User: My target is a bacterial head-tail adaptor protein: MEPDFLALMPHTVTVEPLTGRDDYGRPTYGAAVQYRARVVGKQRLVRAADGAERVSATTVYVAGAPGIGPEDRITLPDGSQPPVLAVSRVPDERGAHHEVVYCG

My starting binder is a nanobody: EVQLVESGGGLVQPGGSLRLSCAASGFTRGILSYAWFRQAPGKEREFVAESMDADDTRYGASVVGRFTMSRDDSKNTVYLQMNSLRAEDTAVYYCAALALSGSVDFKIYWGQGTLVTVSS

Modelled complex:
Amino acid sequence: MEPDFLALMPHTVTVEPLTGRDDYGRPTYGAAVQYRARVVGKQRLVRAADGAERVSATTVYVAGAPGIGPEDRITLPDGSQPPVLAVSRVPDERGAHHEVVYCG
Amino acid sequence: EVQLVESGGGLVQPGGSLRLSCAASGFTRGILSYAWFRQAPGKEREFVAESMDADDTRYGASVVGRFTMSRDDSKNTVYLQMNSLRAEDTAVYYCAALALSGSVDFKIYWGQGTLVTVSS
Repeated sequence: MEPDFLALMPHTVTVEPLTGRDDYGRPTYGAAVQYRARVVGKQRLVRAADGAERVSATTVYVAGAPGIGPEDRITLPDGSQPPVLAVSRVPDERGAHHEVVYCG
Repeated sequence: EVQLVESGGGLVQPGGSLRLSCAASGFTRGILSYAWFRQAPGKEREFVAESMDADDTRYGASVVGRFTMSRDDSKNTVYLQMNSLRAEDTAVYYCAALALSGSVDFKIYWGQGTLVTVSS
């Protein structure tokens, strides 16, 4: 990620990756990891991981391509934990450049 | 076509002031933020200031307290008021806009730059 692009990602988000489910089907999560990001509150129509169209209220642009999944738990700077609806990976000539996480 | 045009650069004495302007045009998907960067000879380009909204501005540590960024959304123009200028402020100053380029990604769009020289 080039320094100029990183300079325009002033926010921090916390992601806890899904690691499995317990005996009751409840999700279990791994260690929290913080990522530099840009959080934008703008409504968009997106196609979620289950194929349904849903309204995303918040878009999170994440530096690099950490591999955030739709069942991971993301915590935004305001402390909220909206569901992850979809993730798009944006490449450049060196591979993955950033991810776009659409949150409900 | 997308365009950012800087103006207002020049030669100024230490301790002096200068105001840069940047006019934006051609941004059909809207602009997420405006920013100023600078590049001194032989150095990497450095963040100076960003305006996410008229009331949401942040500054690089080397300029905080001396530079003020403002914007006029009715004219699609941003300004950088540079006070208490020092020799180390000598650089080419670039206007930048962070804007959506497609359905899922955003890009930094750059102006051509305006030279500021702080010298006796």

Where do they meet?

Expert: The structures here are models, and all effects on binding are estimates untested by experiment. Numbering runs sequentially along each chain, with no antibody scheme.

The target offers a helical patch (D4, F5, A7, L8) beside a surface bearing positively charged R38, K42 and R44, plus Y61, V90 and H98. The binder's framework and CDR3 cover the helix, while its S33, E50, M52 and L98 surround target R38.

User: Up, down or flat: how does L100W with S103V affect binding?

Expert: Flat, by prediction. In CDR3, W100 rests against target R44 and Y61, which leucine only grazed, and V103 keeps the backbone hydrogen bond to R44. Binder M52 loses target P10, possibly offsetting the added packing. The starting design remains the template, the best so far.

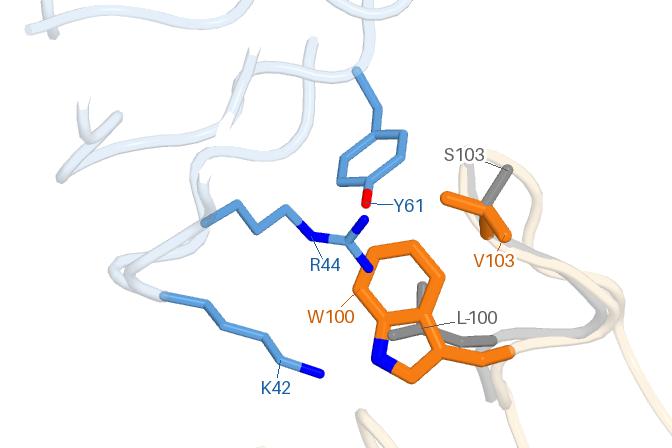
L100W and S103V near target K42, R44 and Y61, with old side chains gray, new ones orange and target residues blue. Only one of the repeated predictions is pictured each time, with dashes for its possible hydrogen bonds; only those that persist from model to model count as bonds in the text.

User: Is V104G an upgrade or a downgrade?

Expert: Neither; a predicted sideways move. Valine and glycine at this CDR3 position both merely skim the target around Y61 and Y102. Binder S103 loses its backbone hydrogen bond to target R44, at no evident net cost.

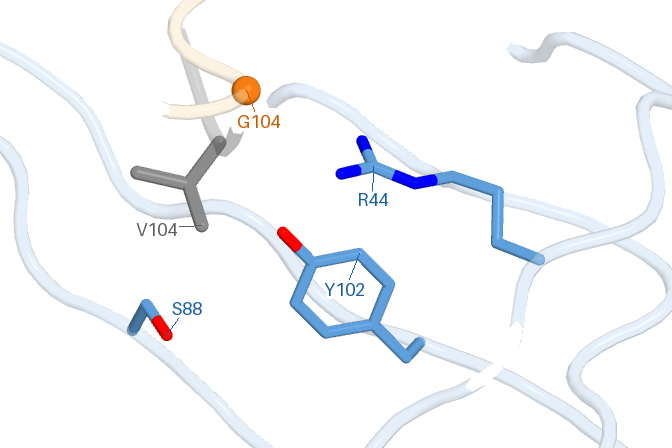
V104G beside target R44, S88 and Y102.

User: True or false: combining R29D, L32M, R58L and D105Y weakens binding.

Expert: True, it is predicted to weaken. In the template, binder R58 hydrogen-bonds to target A7's backbone, D105 leans on target V90, and R29 and L32 hardly engage. The variant cannot be placed reliably, so no single swap takes the blame.

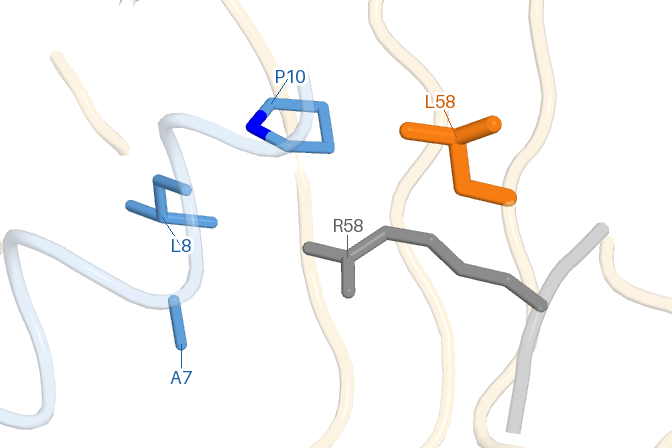
R58L beside target A7, L8 and P10.

User: I'm deciding whether to order L32D. Does it bind better or worse than the template?

Expert: Better; predicted binding improves. This CDR1 leucine only brushed target R38, whereas aspartate forms salt bridges with R38 and K42. Matching that positive patch apparently outweighs losing binder M52's contact with target P10 and S103's bond to target R44. L32D joins the template.

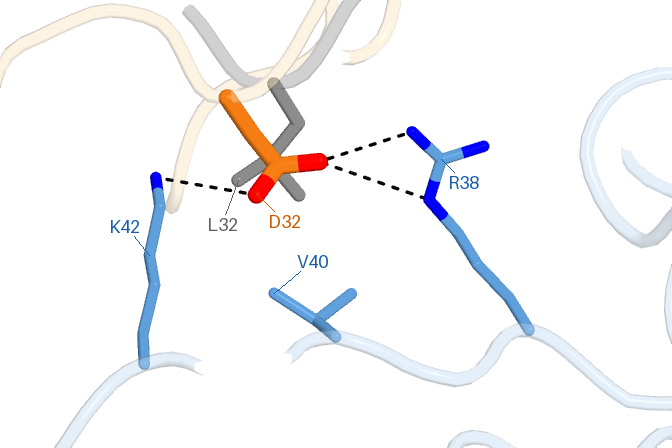
L32D beside target R38, V40 and K42.

User: Would M52S be a step backward?

Expert: Yes, modeled binding worsens. The CDR2 methionine lies against target H11 and R38, and serine seems too short to replace that packing. Binder R58 also ends up near target R38, a like charge, and binder I108 loses target D4.

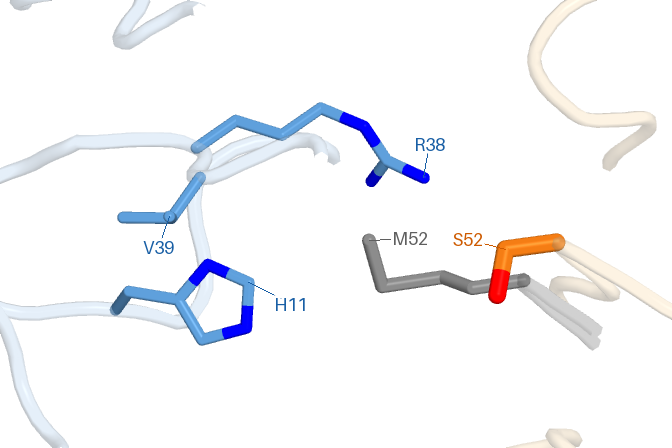
M52S beside target H11, R38 and V39.

User: Up, down or flat for G30E?

Expert: Up, in the prediction. Glycine made no lasting contact, but glutamate reaches from CDR1 to form a salt bridge with target K42, the likely source of the gain. Binder L100 also picks up target Y61 and F106 picks up target L8, although M52 loses its packing. G30E is carried forward.

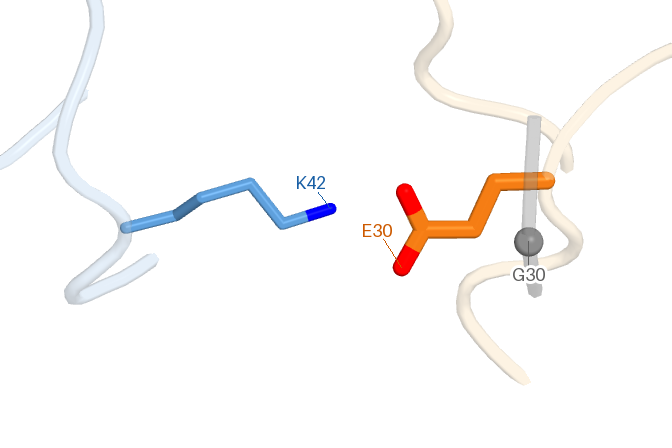
G30E beside target K42.

User: Is R58D an upgrade or a downgrade?

Expert: A large predicted downgrade, with no dependable pose. In CDR2, R58 sits near target R38, so reversing its charge might look attractive. But it also bonds to the target's A7 backbone and lies against P10, roles a short aspartate probably cannot fill.

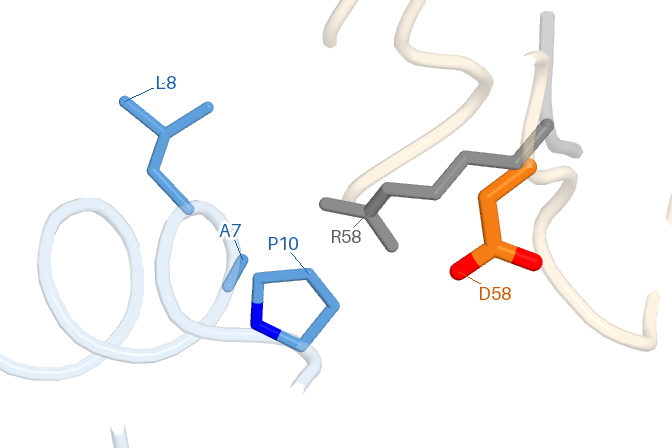
R58D beside target A7, L8 and P10.

User: True or false: E50D, V104A, F106A and I108V together make a weaker binder.

Expert: True, it is predicted to be far weaker. Every swap shortens a side chain, and the pose shifts. Binder D50 keeps the salt bridge to target R38 but loses L8, while A106 gives up the target's F5, L8, M9 and R38. Positions 104 and 108 shed packing too, suggesting a collectively underfilled interface.

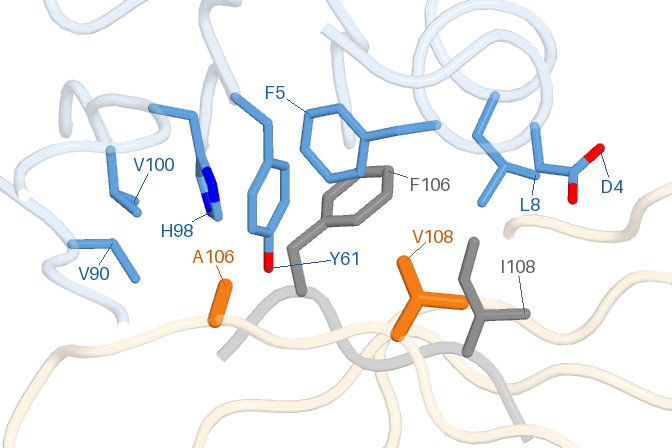
F106A and I108V among target D4, F5, L8, Y61 and H98.

User: If I order E30D, D32L, G102P and V104G together, should I expect better or worse binding?

Expert: Worse; computed binding drops. Binder D30 still pairs with target K42, but L32 trades the R38 salt bridge for contact with target V40. G104 loses the target's V90 and H98, and P102 makes no steady contact. Undoing L32D plausibly contributes, though it isn't isolated here.

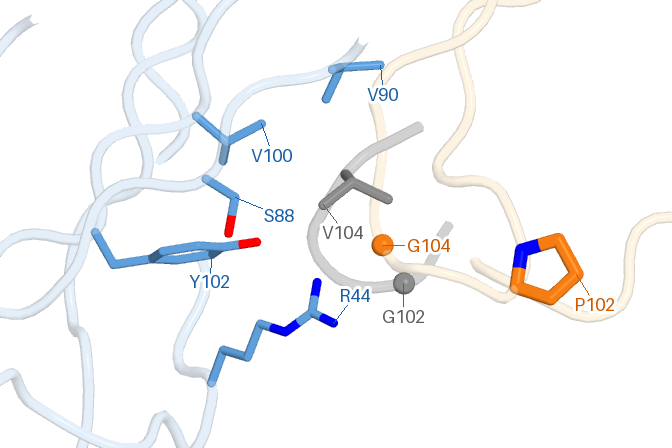
V104G and G102P near target R44, V90 and Y102.

User: Would M52R with V104G be a step backward?

Expert: No, a predicted step forward. Binder R52 lies against target R38 despite their like charges, where methionine had been making only glancing contact. G104 loses target V90 but keeps its backbone bond to target H98. Arginines can stack, and glycine may relax the loop, but these contacts don't clearly explain the gain. Both swaps enter the template.

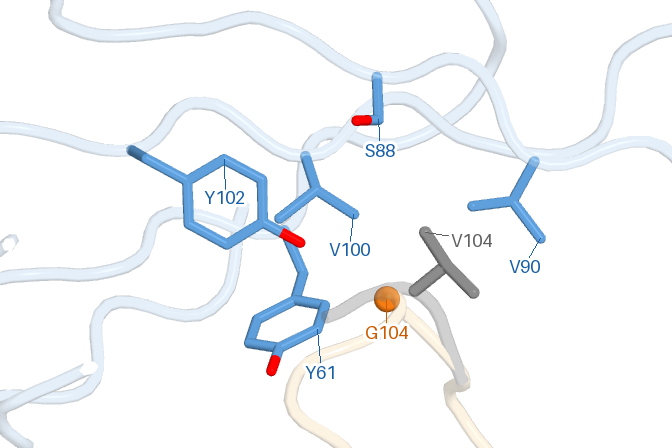
V104G near target Y61, V90 and Y102.

User: Up, down or flat for E50Y, R52K, F106W and I108V?

Expert: Sharply down, by prediction. Tyrosine removes the charge that paired binder E50 with target R38, and tryptophan may crowd F106's place among target F5, L8 and Y61. With no trustworthy pose, these remain guesses.

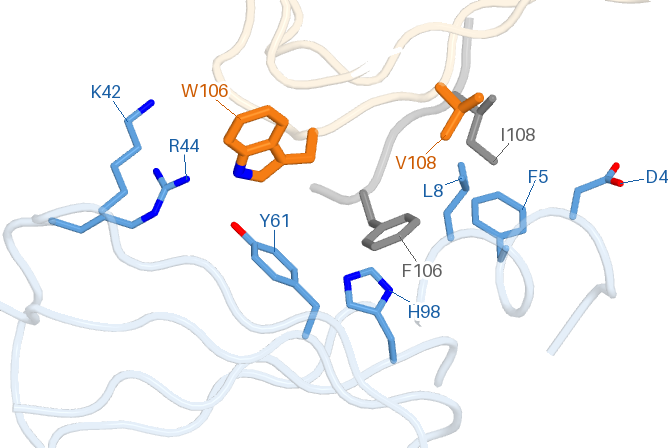
F106W and I108V laid onto the earlier design's pose, near target D4, F5, L8 and Y61.

User: Is F106L alone an upgrade or a downgrade?

Expert: A predicted downgrade. Leucine retains target F5 and Y61 but loses the ring's contacts with L8, M9 and R38. Binder G104's backbone bond to target H98 also disappears. In this version of CDR3, phenylalanine seems to fill the space better, and it stays.

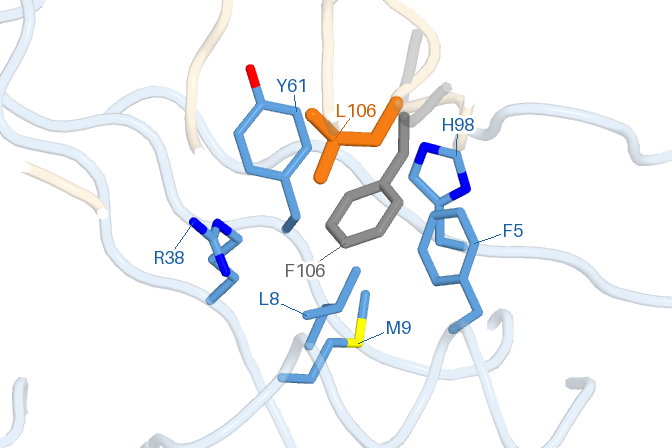
F106L among target F5, L8, M9, R38 and Y61.

User: True or false: E30Y, R52D, D105Y and I108K together weaken binding.

Expert: True, modeled binding becomes much weaker. Binder Y30 loses the salt bridge to target K42, and D52 scarcely reaches target R38. K108 gains a salt bridge to target D4, but brings charge beside hydrophobic F5 and L8, which may be costly. Their separate effects are unresolved.

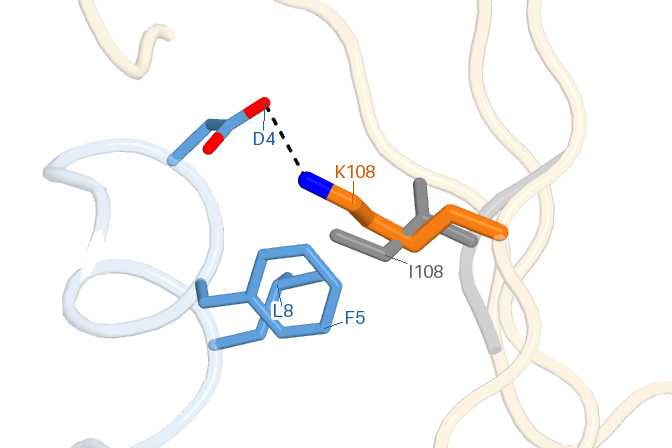
I108K beside target D4, F5 and L8.

User: I'm considering ordering L100Y with S101T. Better or worse than the template?

Expert: Much worse; predicted binding drops steeply. Binder L100 rested on target Y61, whereas tyrosine meets K42. T101 loses serine's backbone hydrogen bonds to target R44 and Y61. Binder F106 and I108 also lose some helix contact, so the pair may unsettle CDR3 more widely, despite new hydrogen bonds from G104 and D105.

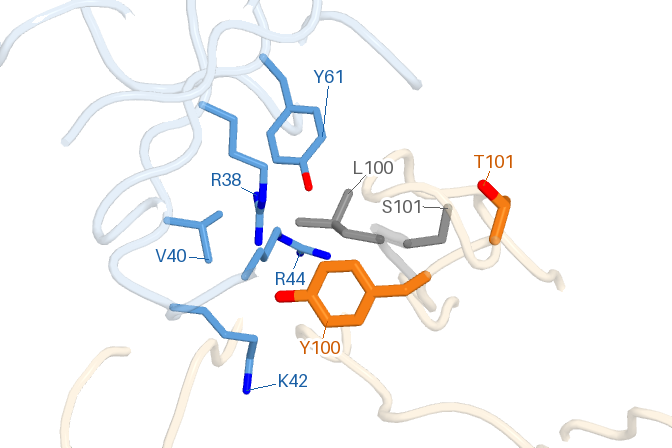
L100Y and S101T near target K42, R44 and Y61.

User: Would R52M, S101T, D105G and F106L together be a step backward?

Expert: No, a step forward in the model, and this becomes the template. Binder M52 keeps the packing against target R38 without the like charge. L106 touches less than phenylalanine did, holding target F5 and Y61, but takes over G104's backbone bonding to target H98. T101 loses its predecessor's bonds, G105 makes only light contact, and binder E30 gains target R44.

F106L was unfavorable alone, so context matters. Perhaps the neighboring glycine lets leucine settle differently, though no variant isolates that.

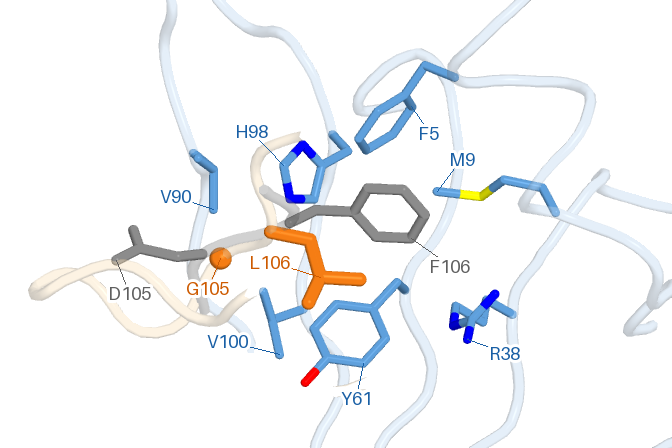
F106L and D105G near target F5, Y61, V90 and H98.

User: Up, down or flat for E30G, D32L, Y34R and M52I?

Expert: Down, as predicted binding goes. Binder positions 30 and 32 lose their salt bridges to target K42, R44 and R38. I52 hardly meets R38, S33 loses its hydrogen bond there, and R34 finds no steady partner. L32's new packing against target Y61 apparently cannot compensate.

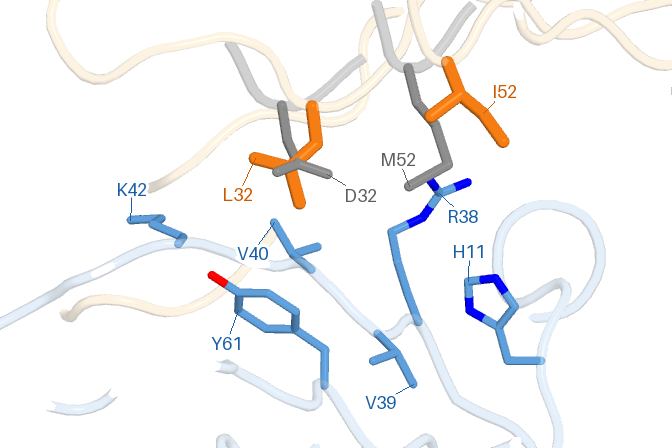
D32L and M52I near target R38, K42 and Y61.

User: Is L106H an upgrade or a downgrade?

Expert: A large computed downgrade. Histidine keeps the backbone bond to target H98 and adds a hydrogen bond to Y61, but loses target F5. A polar ring probably suits this hydrophobic spot poorly, even with the extra bond.

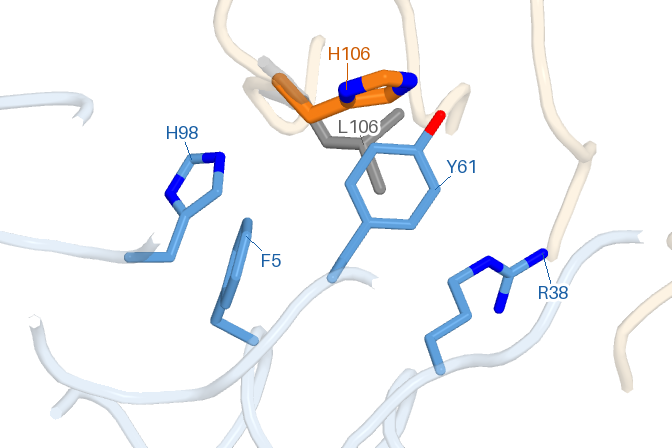
L106H among target F5, Y61 and H98.

User: True or false: S33R with L98G makes a weaker binder.

Expert: True, it is expected to be far weaker, and no reliable pose emerges. In the template, binder S33 hydrogen-bonds to target R38, and L98 nestles against target L8 and R38. Arginine could crowd and repel R38, while glycine could leave a cavity. Either or both may be responsible.

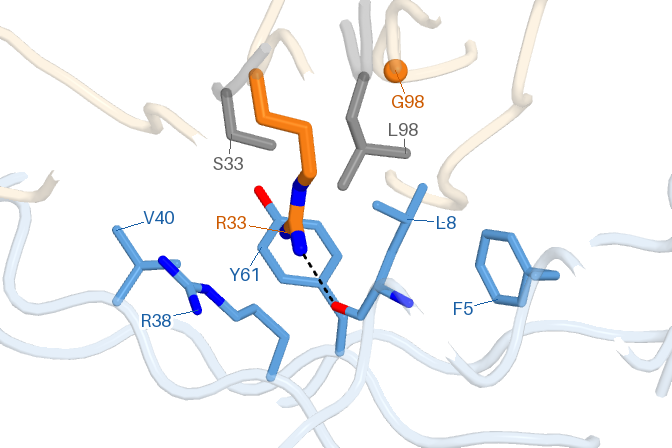
S33R and L98G near target L8, R38 and V40.

User: Which design comes out best overall?

Expert: The template carrying G30E, L32D, S101T, V104G, D105G and F106L, with methionine restored at 52: EVQLVESGGGLVQPGGSLRLSCAASGFTREIDSYAWFRQAPGKEREFVAESMDADDTRYGASVVGRFTMSRDDSKNTVYLQMNSLRAEDTAVYYCAALALTGSGGLKIYWGQGTLVTVSS

It is predicted to bind far better than the starting design, and its interface is modeled with confidence.

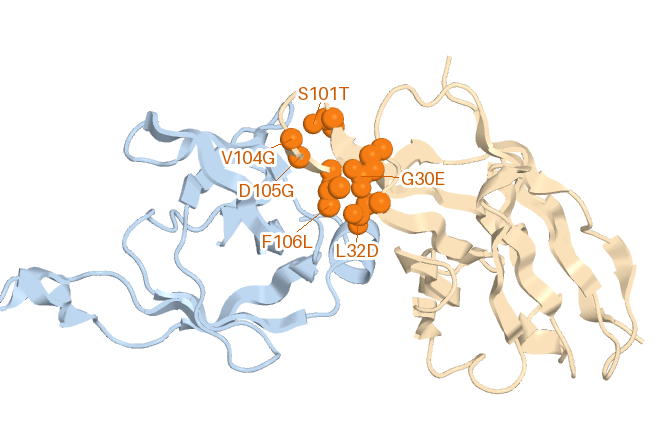
The whole final complex, with the target pale blue, the binder pale orange and side chains that differ from the start as orange spheres.

User: What does this target want from a binder?

Expert: The predictions favor acidic side chains at binder positions 30 and 32, facing target R38, K42 and R44; each helps as a single swap. Around target R38, the best design also keeps a small polar S33, acidic E50, and hydrophobic M52 and L98. Acid is not favored everywhere: binder 58 does best as arginine, reaching target A7 and P10.

Over the target helix, binder F37, F47, I108 and W110 supply packing, and R45 pairs with target D4, although those framework positions are never varied. Binder 106 favors a sizable hydrophobic side chain spanning target F5 and Y61: phenylalanine, or leucine with its accompanying swaps. Backbone bonding to target H98 also features in the later templates.

The predictions argue against removing the CDR1 acids, shortening 52 to serine, placing histidine at 106, or trimming several packing residues at once. They favor adding polar contacts while preserving hydrophobic cover, since a new hydrogen bond or salt bridge does not by itself ensure a gain.